# Substitutions in a nanobody directed at a Spirosomataceae nucleic acid-binding protein

Target, a nucleic acid-binding protein from Spirosomataceae (possibly a single domain): MILIDTSILIEYFRKQHKNKTLLFKLFSENESLAISVITKYELLIGSNQQQDLFWEFLLQQLTVISLDEAIIDETISIKKELKVKNNEIGLANMIIAAKARFNDFELATLNINHFNKVNRLRIVRI

Starting nanobody (VHH), numbered sequentially along the chain: DVQLQESGGGLVQAGGSLRLSCAASGSIDSMHMVGWWRQAPGKEREFVARILSKNFTLLADSVKGRFTISIDSAENTLALQMNRLKPEDTAVYYCFATNDKGYWGQGTQVTVSS

In silico complex, binder last:
């Protein structure tokens, strides 16, 4: 299972040539792609009425993974690991990293430099 | 703007075959992604197959070797050939297509009796 973040979905939305996006490549190779419920929130809270139909259709092609106590515990571990090394990433990114690491998913993102700071996180090779 | 309409569903015995068709009111060749999902009663929807840009075909592991997805450009249709059907293939099958917008069909019932 591959977990994707907001950056992947925004690239797909913005690019005129959808066949040149990372999401297109991922859909061509993987029957199932996942997002966090946090990613769903980020897409829809910033969306207007016209964009809602696009996002709702695209979300129906994805598996939306809920947030539970186990993921919060993993997020806390990541936060403490990053603090020891004086590294910081935002809460949403820590939750996404926690979901990927806890479930042993690969993470697909355009923000590789942010996520490279997290130990034992598998990032999709482009 | 684009209407999708499925056909070819019905009742079939296990081991049998069905061919689903999805007719589009707009050019199916212009779509970035086309495919099929299914939903059995009381279950979550399930990916079946997709074609991206007419070149990249992916089938779910549960149907590989039994199902084939194809585009008929002359008829402007998306097809799902389903062979060696099993009772667990019983579901409503929905075609979908997308360009800068997304489209769903109404669904067609497939029932596989043992």
């Amino acid at each position: 299972m591959i977990l994707i973040d907001t950056s992947i979905l925004i690239e797909y939305f913005r690019k005129q040539h959808k066949n040149k996006t990372l999401l297109f490549k991922l859909f061509s190779e993987n029957e199932s792609l996942a997002i966090s419920v946090i990613t769903k929130y980020e897409l829809l809270i910033g969306s207007n009425q016209q964009q809602d139909l696009f996002w709702e259709f695209l979300l129906q092609q994805l598996t939306v993974i809920s947030l539970d106590e186990a993921i919060i515990d993993e997020t806390i571990s990541i936060k403490k690991e990053l603090k020891v090394k004086n590294n910081e990433i935002g809460l949403a990114n820590m939750i996404i990293a926690a979901k990927a690491r806890f479930n042993d998913f690969e993470l697909a993102t355009l923000n590789i430099n942010h996520f490279n700071k997290v130990n034992r996180l598998r990032i999709v090779r482009i | 703007d684009v209407q999708l309409q499925e056909s070819g569903g019905g009742l079939v015995q296990a081991g049998g075959s069905l061919r689903l068709s999805c007719a589009a009111s707009g050019s199916i060749d212009s779509m970035h992604m086309v495919g099929w999902w299914r939903q059995a009663p009381g279950k979550e929807r399930e990916f079946v197959a997709r074609i991206l840009s007419k070149n990249f075909t992916l089938l779910a592991d549960s149907v590989k070797g039994r199902f084939t997805i194809s585009i008929d450009s002359a008829e402007n249709t998306l097809a799902l050939q389903m062979n060696r059907l099993k009772p667990e293939d019983t579901a409503v099958y929905y075609c979908f297509a997308t360009n800068d917008k997304g489209y769903w069909g109404q669904g067609t019932q497939v029932t596989v009796s043992s």

All structures and outcomes described here are computed, and none comes from an experiment.

## 1. Gly102 to Ile and Tyr103 to Trp

Predicted affinity after Gly102 to Ile and Tyr103 to Trp stands far below that of the template, the best design so far and here the starting sequence. Both original CDR3 residues only graze the target's helical Phe57, and the variant has no reliable docked position. The added bulk may disturb CDR3, but the two effects cannot be separated.

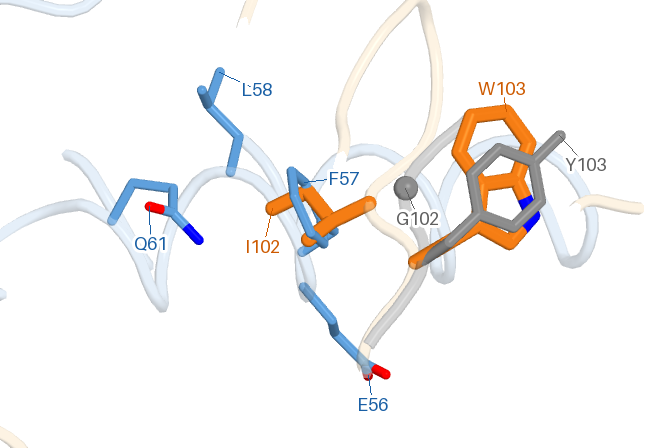
Gly102 to Ile and Tyr103 to Trp, overlaid on the template's pose near target Phe57 and Gln61, with old side chains gray, new ones orange and target residues blue. In every panel, a dashed line is a polar contact in that particular model; the text counts only contacts that most of the models share.

## 2. Leu52 to Ala and Phe56 to Tyr

Leu52 to Ala with Phe56 to Tyr amounts to a large downgrade in predicted binding. In the template's CDR2, Leu52 lies against target Phe24, Phe27 and Ser28, and Phe56 against Phe24 and Ser28. The variant cannot be placed with confidence. Alanine removes nonpolar surface and tyrosine adds a hydroxyl, and either could weaken this largely hydrophobic cluster.

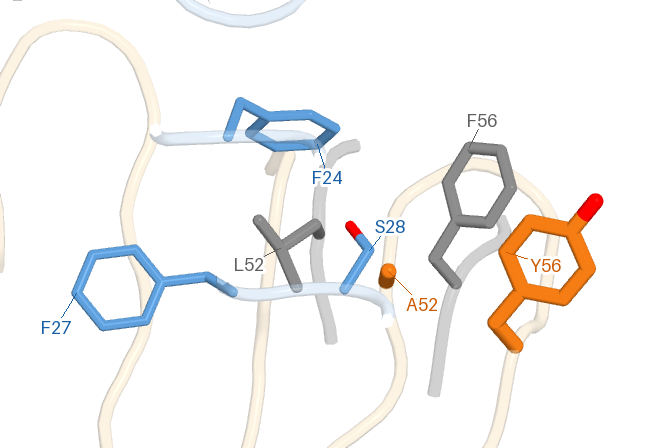
Leu52 to Ala and Phe56 to Tyr beside target Phe24, Phe27 and Ser28.

## 3. Leu59 to Met and Gly102 to Asn

Leu59 to Met and Gly102 to Asn are predicted to render the binder far less potent than the template. Binder Leu59, in CDR2, brushes target Glu31, and Gly102 brushes Phe57. Such marginal contacts do not explain why the variant's pose becomes uncertain, although the replacement of Gly102 is shared with variant 1.

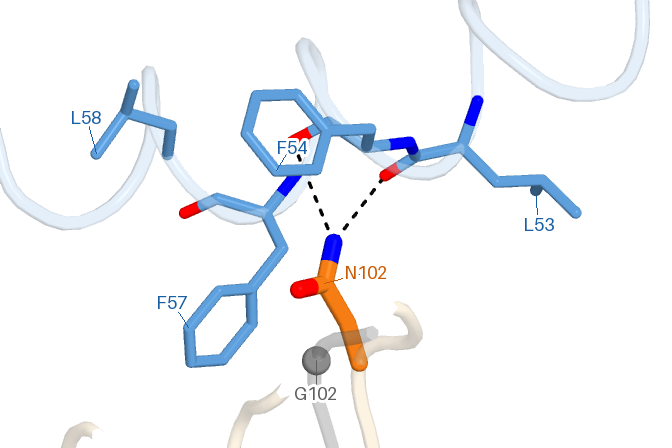
Gly102 to Asn near target Phe54 and Phe57.

## 4. Leu58 to Ile and Gly102 to Tyr

Computed affinity after Leu58 to Ile and Gly102 to Tyr falls far below the template's. Binder Leu58, in CDR2, rests on the target's loop residues Asn30 and Glu31, and no dependable pose remains after the change. Isoleucine keeps leucine's size and nonpolar character, so tyrosine in place of glycine is the more drastic substitution, though neither is isolated here.

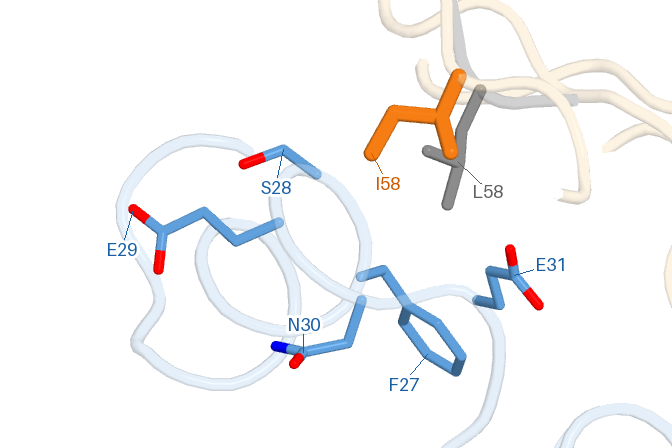
Leu58 to Ile beside target Asn30 and Glu31.

## 5. Arg50 to Thr and Asp100 to Gln

Arg50 to Thr with Asp100 to Gln counts as a severe setback to predicted binding. Arg50, in CDR2, hydrogen-bonds to the backbone of target Phe27, Asn30 and Glu31 and also lies against Phe27, whereas Asp100, in CDR3, scarcely reaches Phe54. The variant does not dock convincingly. Threonine is too short to reproduce the arginine's network, which makes it the likelier, though unproven, cause.

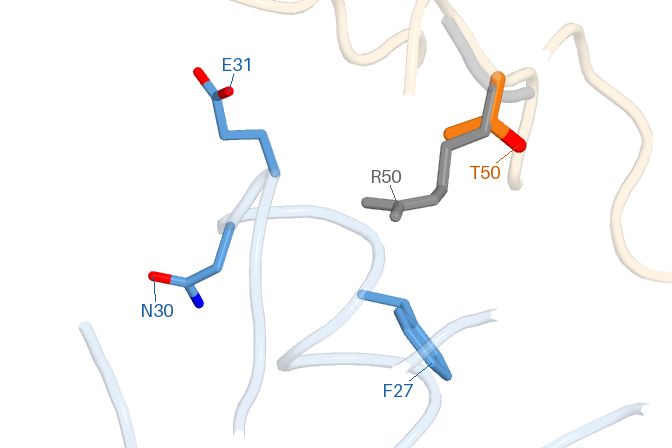
Arg50 to Thr, overlaid on the template's pose, with target Phe27, Asn30 and Glu31.

## 6. Leu52 to Val

Leu52 to Val may leave the binder less potent than the template, according to the prediction. Valine still meets target Phe24, Phe27 and Ser28, but its neighbours rearrange. Binder Arg50 loses its hydrogen bond to the Phe27 backbone, Phe56 leaves Phe24, and Leu58 leaves Glu31. New contacts from binder His32 to Phe24 and Leu58 to Ser28 apparently do not compensate. Leucine's longer reach may set the spacing that the surrounding residues need.

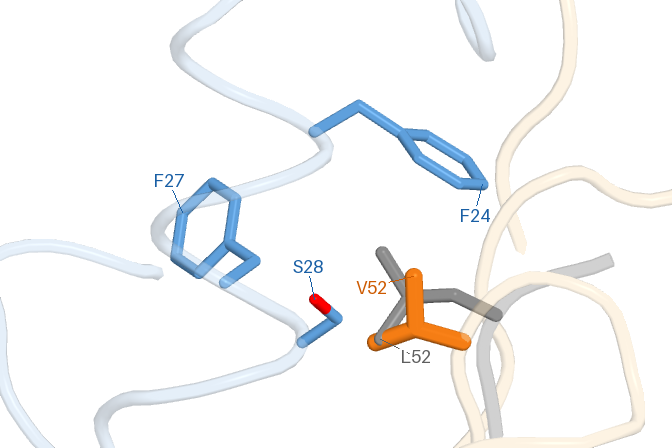
Leu52 to Val against target Phe24, Phe27 and Ser28.

## 7. Gly102 to Arg

Modelled affinity after Gly102 to Arg lies far below that of the template. The glancing contact with target Phe57 gives way to a complex with no trustworthy arrangement. This substitution is harmful alone, and variants carrying Ile, Asn or Tyr here fare similarly. Given their differing chemistry, the position probably requires glycine's small size or backbone flexibility.

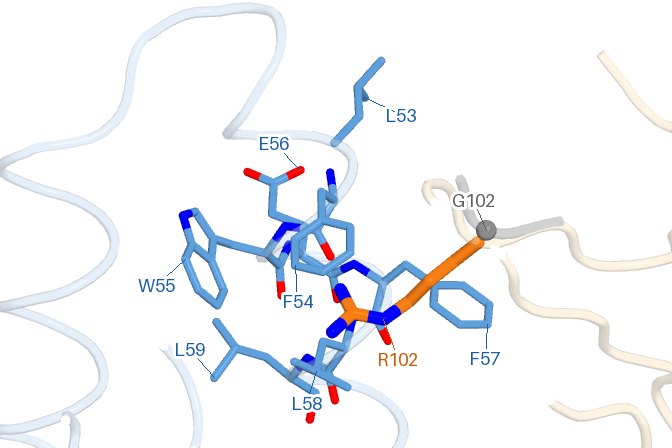
Gly102 to Arg, overlaid on the template's pose, with target residues Leu53 to Leu59.

## 8. Met33 to Val

Met33 to Val represents a large downgrade in computed binding. Met33, in CDR1, rests against target Phe27, and the valine variant has no well-defined pose. Methionine's long, flexible side chain suits the surface of an aromatic ring. Valine is also nonpolar, but may be too short or too branched to serve here.

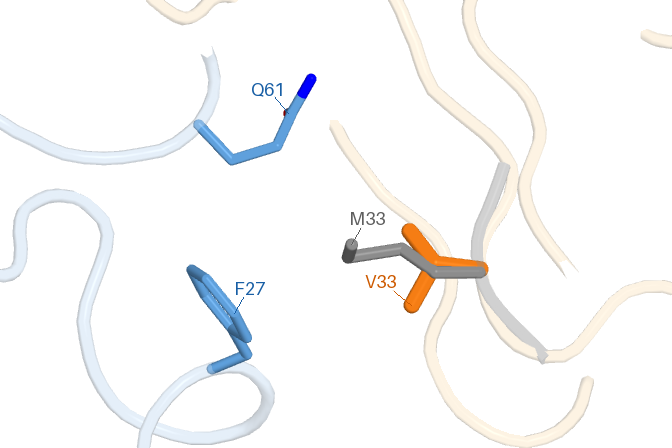
Met33 to Val, overlaid on the template's pose, with target Phe27 and Gln61.

## 9. Leu58 to His

Leu58 to His is expected to make the binder much less potent than the template. The leucine's contacts with target Asn30 and Glu31 are replaced by an uncertain pose. Although this target loop is polar, a rigid, polar ring seems to fit beside it less well than an aliphatic side chain.

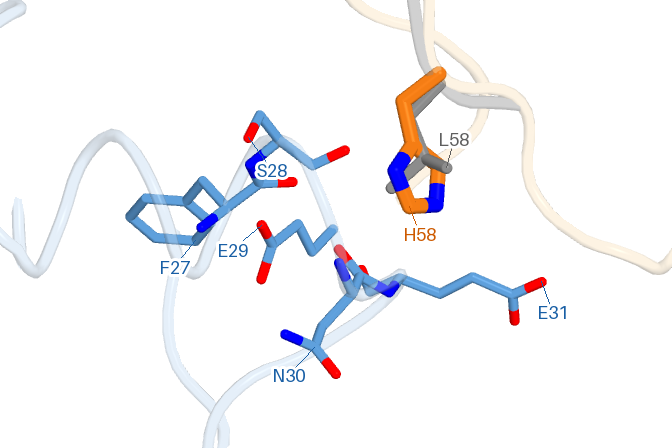
Leu58 to His beside the target segment from Phe27 to Glu31.

## 10. Leu52 to Arg and Phe96 to Ser

Predicted affinity after Leu52 to Arg and Phe96 to Ser stands far below the template's. Leu52 normally covers target Phe24, Phe27 and Ser28, while Phe96, at the base of CDR3, meets Phe57 and Gln61. The variant finds no credible placement. It introduces a charge at one aromatic patch and removes a ring from another, and either change could be responsible.

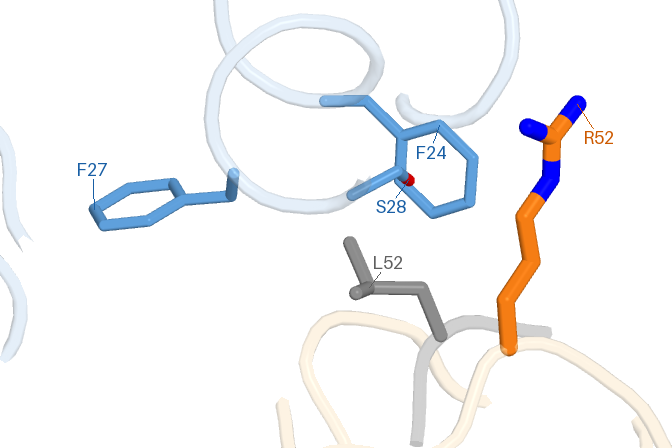
Leu52 to Arg near target Phe24, Phe27 and Ser28.

## 11. Leu52 to Val and Ala97 to Arg

Leu52 to Val with Ala97 to Arg is a major downgrade to predicted binding. Ala97, in CDR3, makes only slight contact with target Phe57. Val52 alone retains a pose against Phe24, Phe27 and Ser28 in variant 6, whereas this pair does not. Arg97 therefore appears to add a penalty, perhaps because a long, charged side chain is hard to accommodate there.

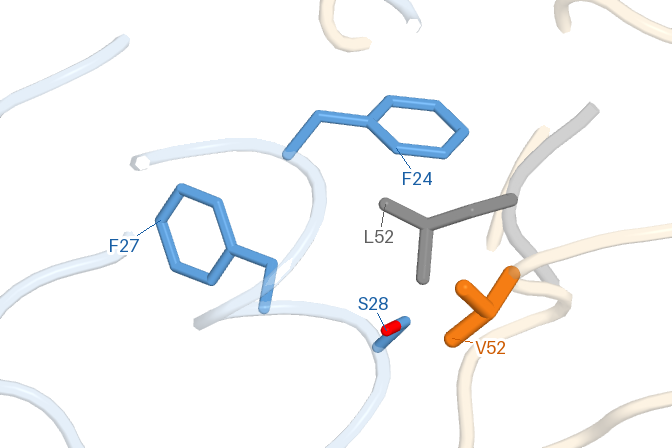
Leu52 to Val, overlaid on the template's pose, with target Phe24, Phe27 and Ser28.

## 12. Asp100 to Arg and Tyr103 to Phe

Asp100 to Arg and Tyr103 to Phe render the binder far less potent in the model. The original residues only skim target Phe54 and Phe57, respectively, and the variant's position is unresolved. The contacts do not explain this, though the charge reversal or lost hydroxyl could affect CDR3's shape. The starting sequence remains the template.

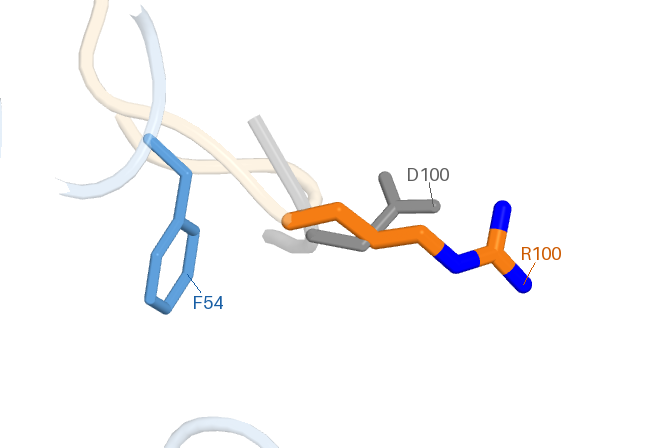
Asp100 to Arg, overlaid on the template's pose, near target Phe54.

## 13. Leu58 to Val and Asn99 to Gly

Predicted affinity after Leu58 to Val and Asn99 to Gly stands above that of the template. Binder Val58 keeps the contact with target Glu31 and exchanges Asn30 for Ser28. In CDR3, Asn99 grazes target Tyr12, whereas Gly99 makes no persistent contact. A compact aliphatic residue may fit better where the target helix meets the loop, or glycine may relax CDR3. Neither is tested alone, and both are carried into the new template.

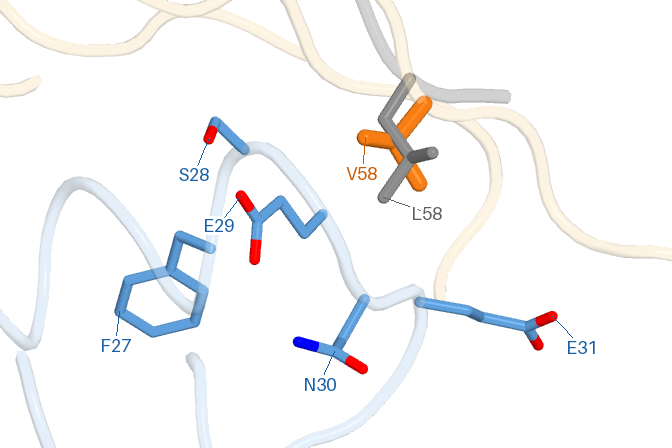
Leu58 to Val beside target Ser28, Asn30 and Glu31.

## 14. His32 to Asp and Lys54 to Gly

His32 to Asp with Lys54 to Gly is an upgrade to predicted binding. Asp32, in CDR1, lies against target Lys18 just as histidine does, and position 54, in CDR2, has no lasting target contact before or after. The unchanged contacts do not account for the gain. An acidic residue near Lys18, together with the removal of a positive charge, may improve the electrostatics, but the credit cannot be divided. Both substitutions join the template.

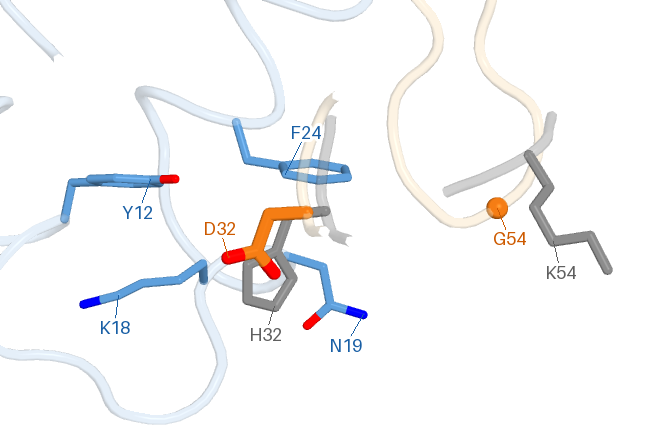
His32 to Asp and Lys54 to Gly, with target Tyr12, Lys18, Asn19 and Phe24.

## 15. Phe96 to Thr

Phe96 to Thr is predicted to render the binder less potent than the template. Phenylalanine sits firmly against target Phe57 and Gln61, which threonine hardly reaches. Framework contacts also lapse, as binder Ala60 leaves Glu31 and Trp104 no longer lies against Gln60. The large ring probably both fills this site and steadies the wider interface, and the template keeps it.

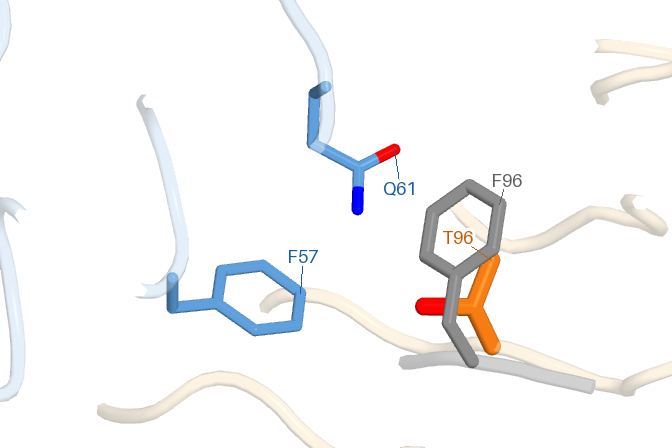
Phe96 to Thr facing target Phe57 and Gln61.

## 16. Thr98 to Met

Computed affinity after Thr98 to Met rises above that of the template. Thr98, in CDR3, contacts only target Phe57, while methionine extends across target Phe54, Phe57 and Leu58. A longer, flexible, nonpolar side chain probably buries more of this hydrophobic helix face. The substitution is retained.

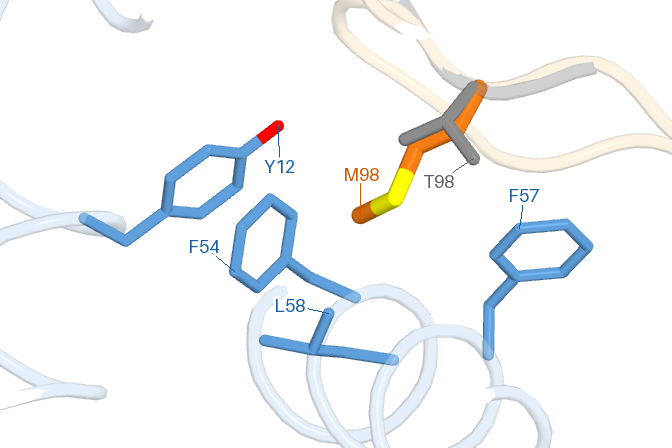
Thr98 to Met among target Tyr12, Phe54, Phe57 and Leu58.

## Final design and target preferences

Variant 16 is the best design overall, with a confidently modelled interface and predicted binding far better than the start. It carries His32 to Asp, Lys54 to Gly, Leu58 to Val, Thr98 to Met and Asn99 to Gly.

Final sequence: DVQLQESGGGLVQAGGSLRLSCAASGSIDSMDMVGWWRQAPGKEREFVARILSGNFTVLADSVKGRFTISIDSAENTLALQMNRLKPEDTAVYYCFAMGDKGYWGQGTQVTVSS

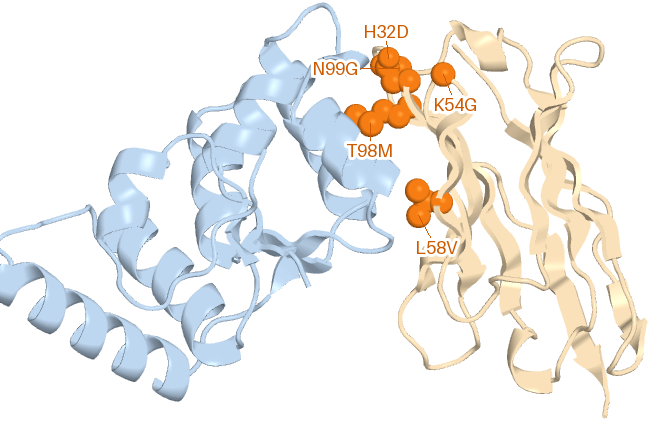
The final complex, with the target pale blue, the binder pale orange and the side chains that differ from the start as orange spheres.

The predictions favor nonpolar side chains with enough reach to cover two helical patches. Binder Met33, Leu52 and Phe56 cover the patch around target Phe24 and Phe27. Binder Phe96, Met98 and Trp104 cover the patch around Phe57, with methionine extending to Phe54 and Leu58.

Polar contacts border these patches. Binder Arg50 hydrogen-bonds to the target backbone at Phe27, Asn30 and Glu31. In the framework, Trp37 bonds to target Gln61, Arg45 and Trp104 to Gln60, and the backbone of Asp61 to Glu31, although these framework positions are not varied. The favored design also places a compact valine beside target Ser28 and Glu31, an aspartate beside Lys18, and glycines at binder positions 54 and 99, each supported only as part of a pair.

The predictions argue against shortening binder Met33, Leu52 or Phe96, placing histidine at 58, or replacing Gly102, and, less directly, against losing Arg50 or placing arginine at 97. Slight contact with the target does not mean that a position is free to change.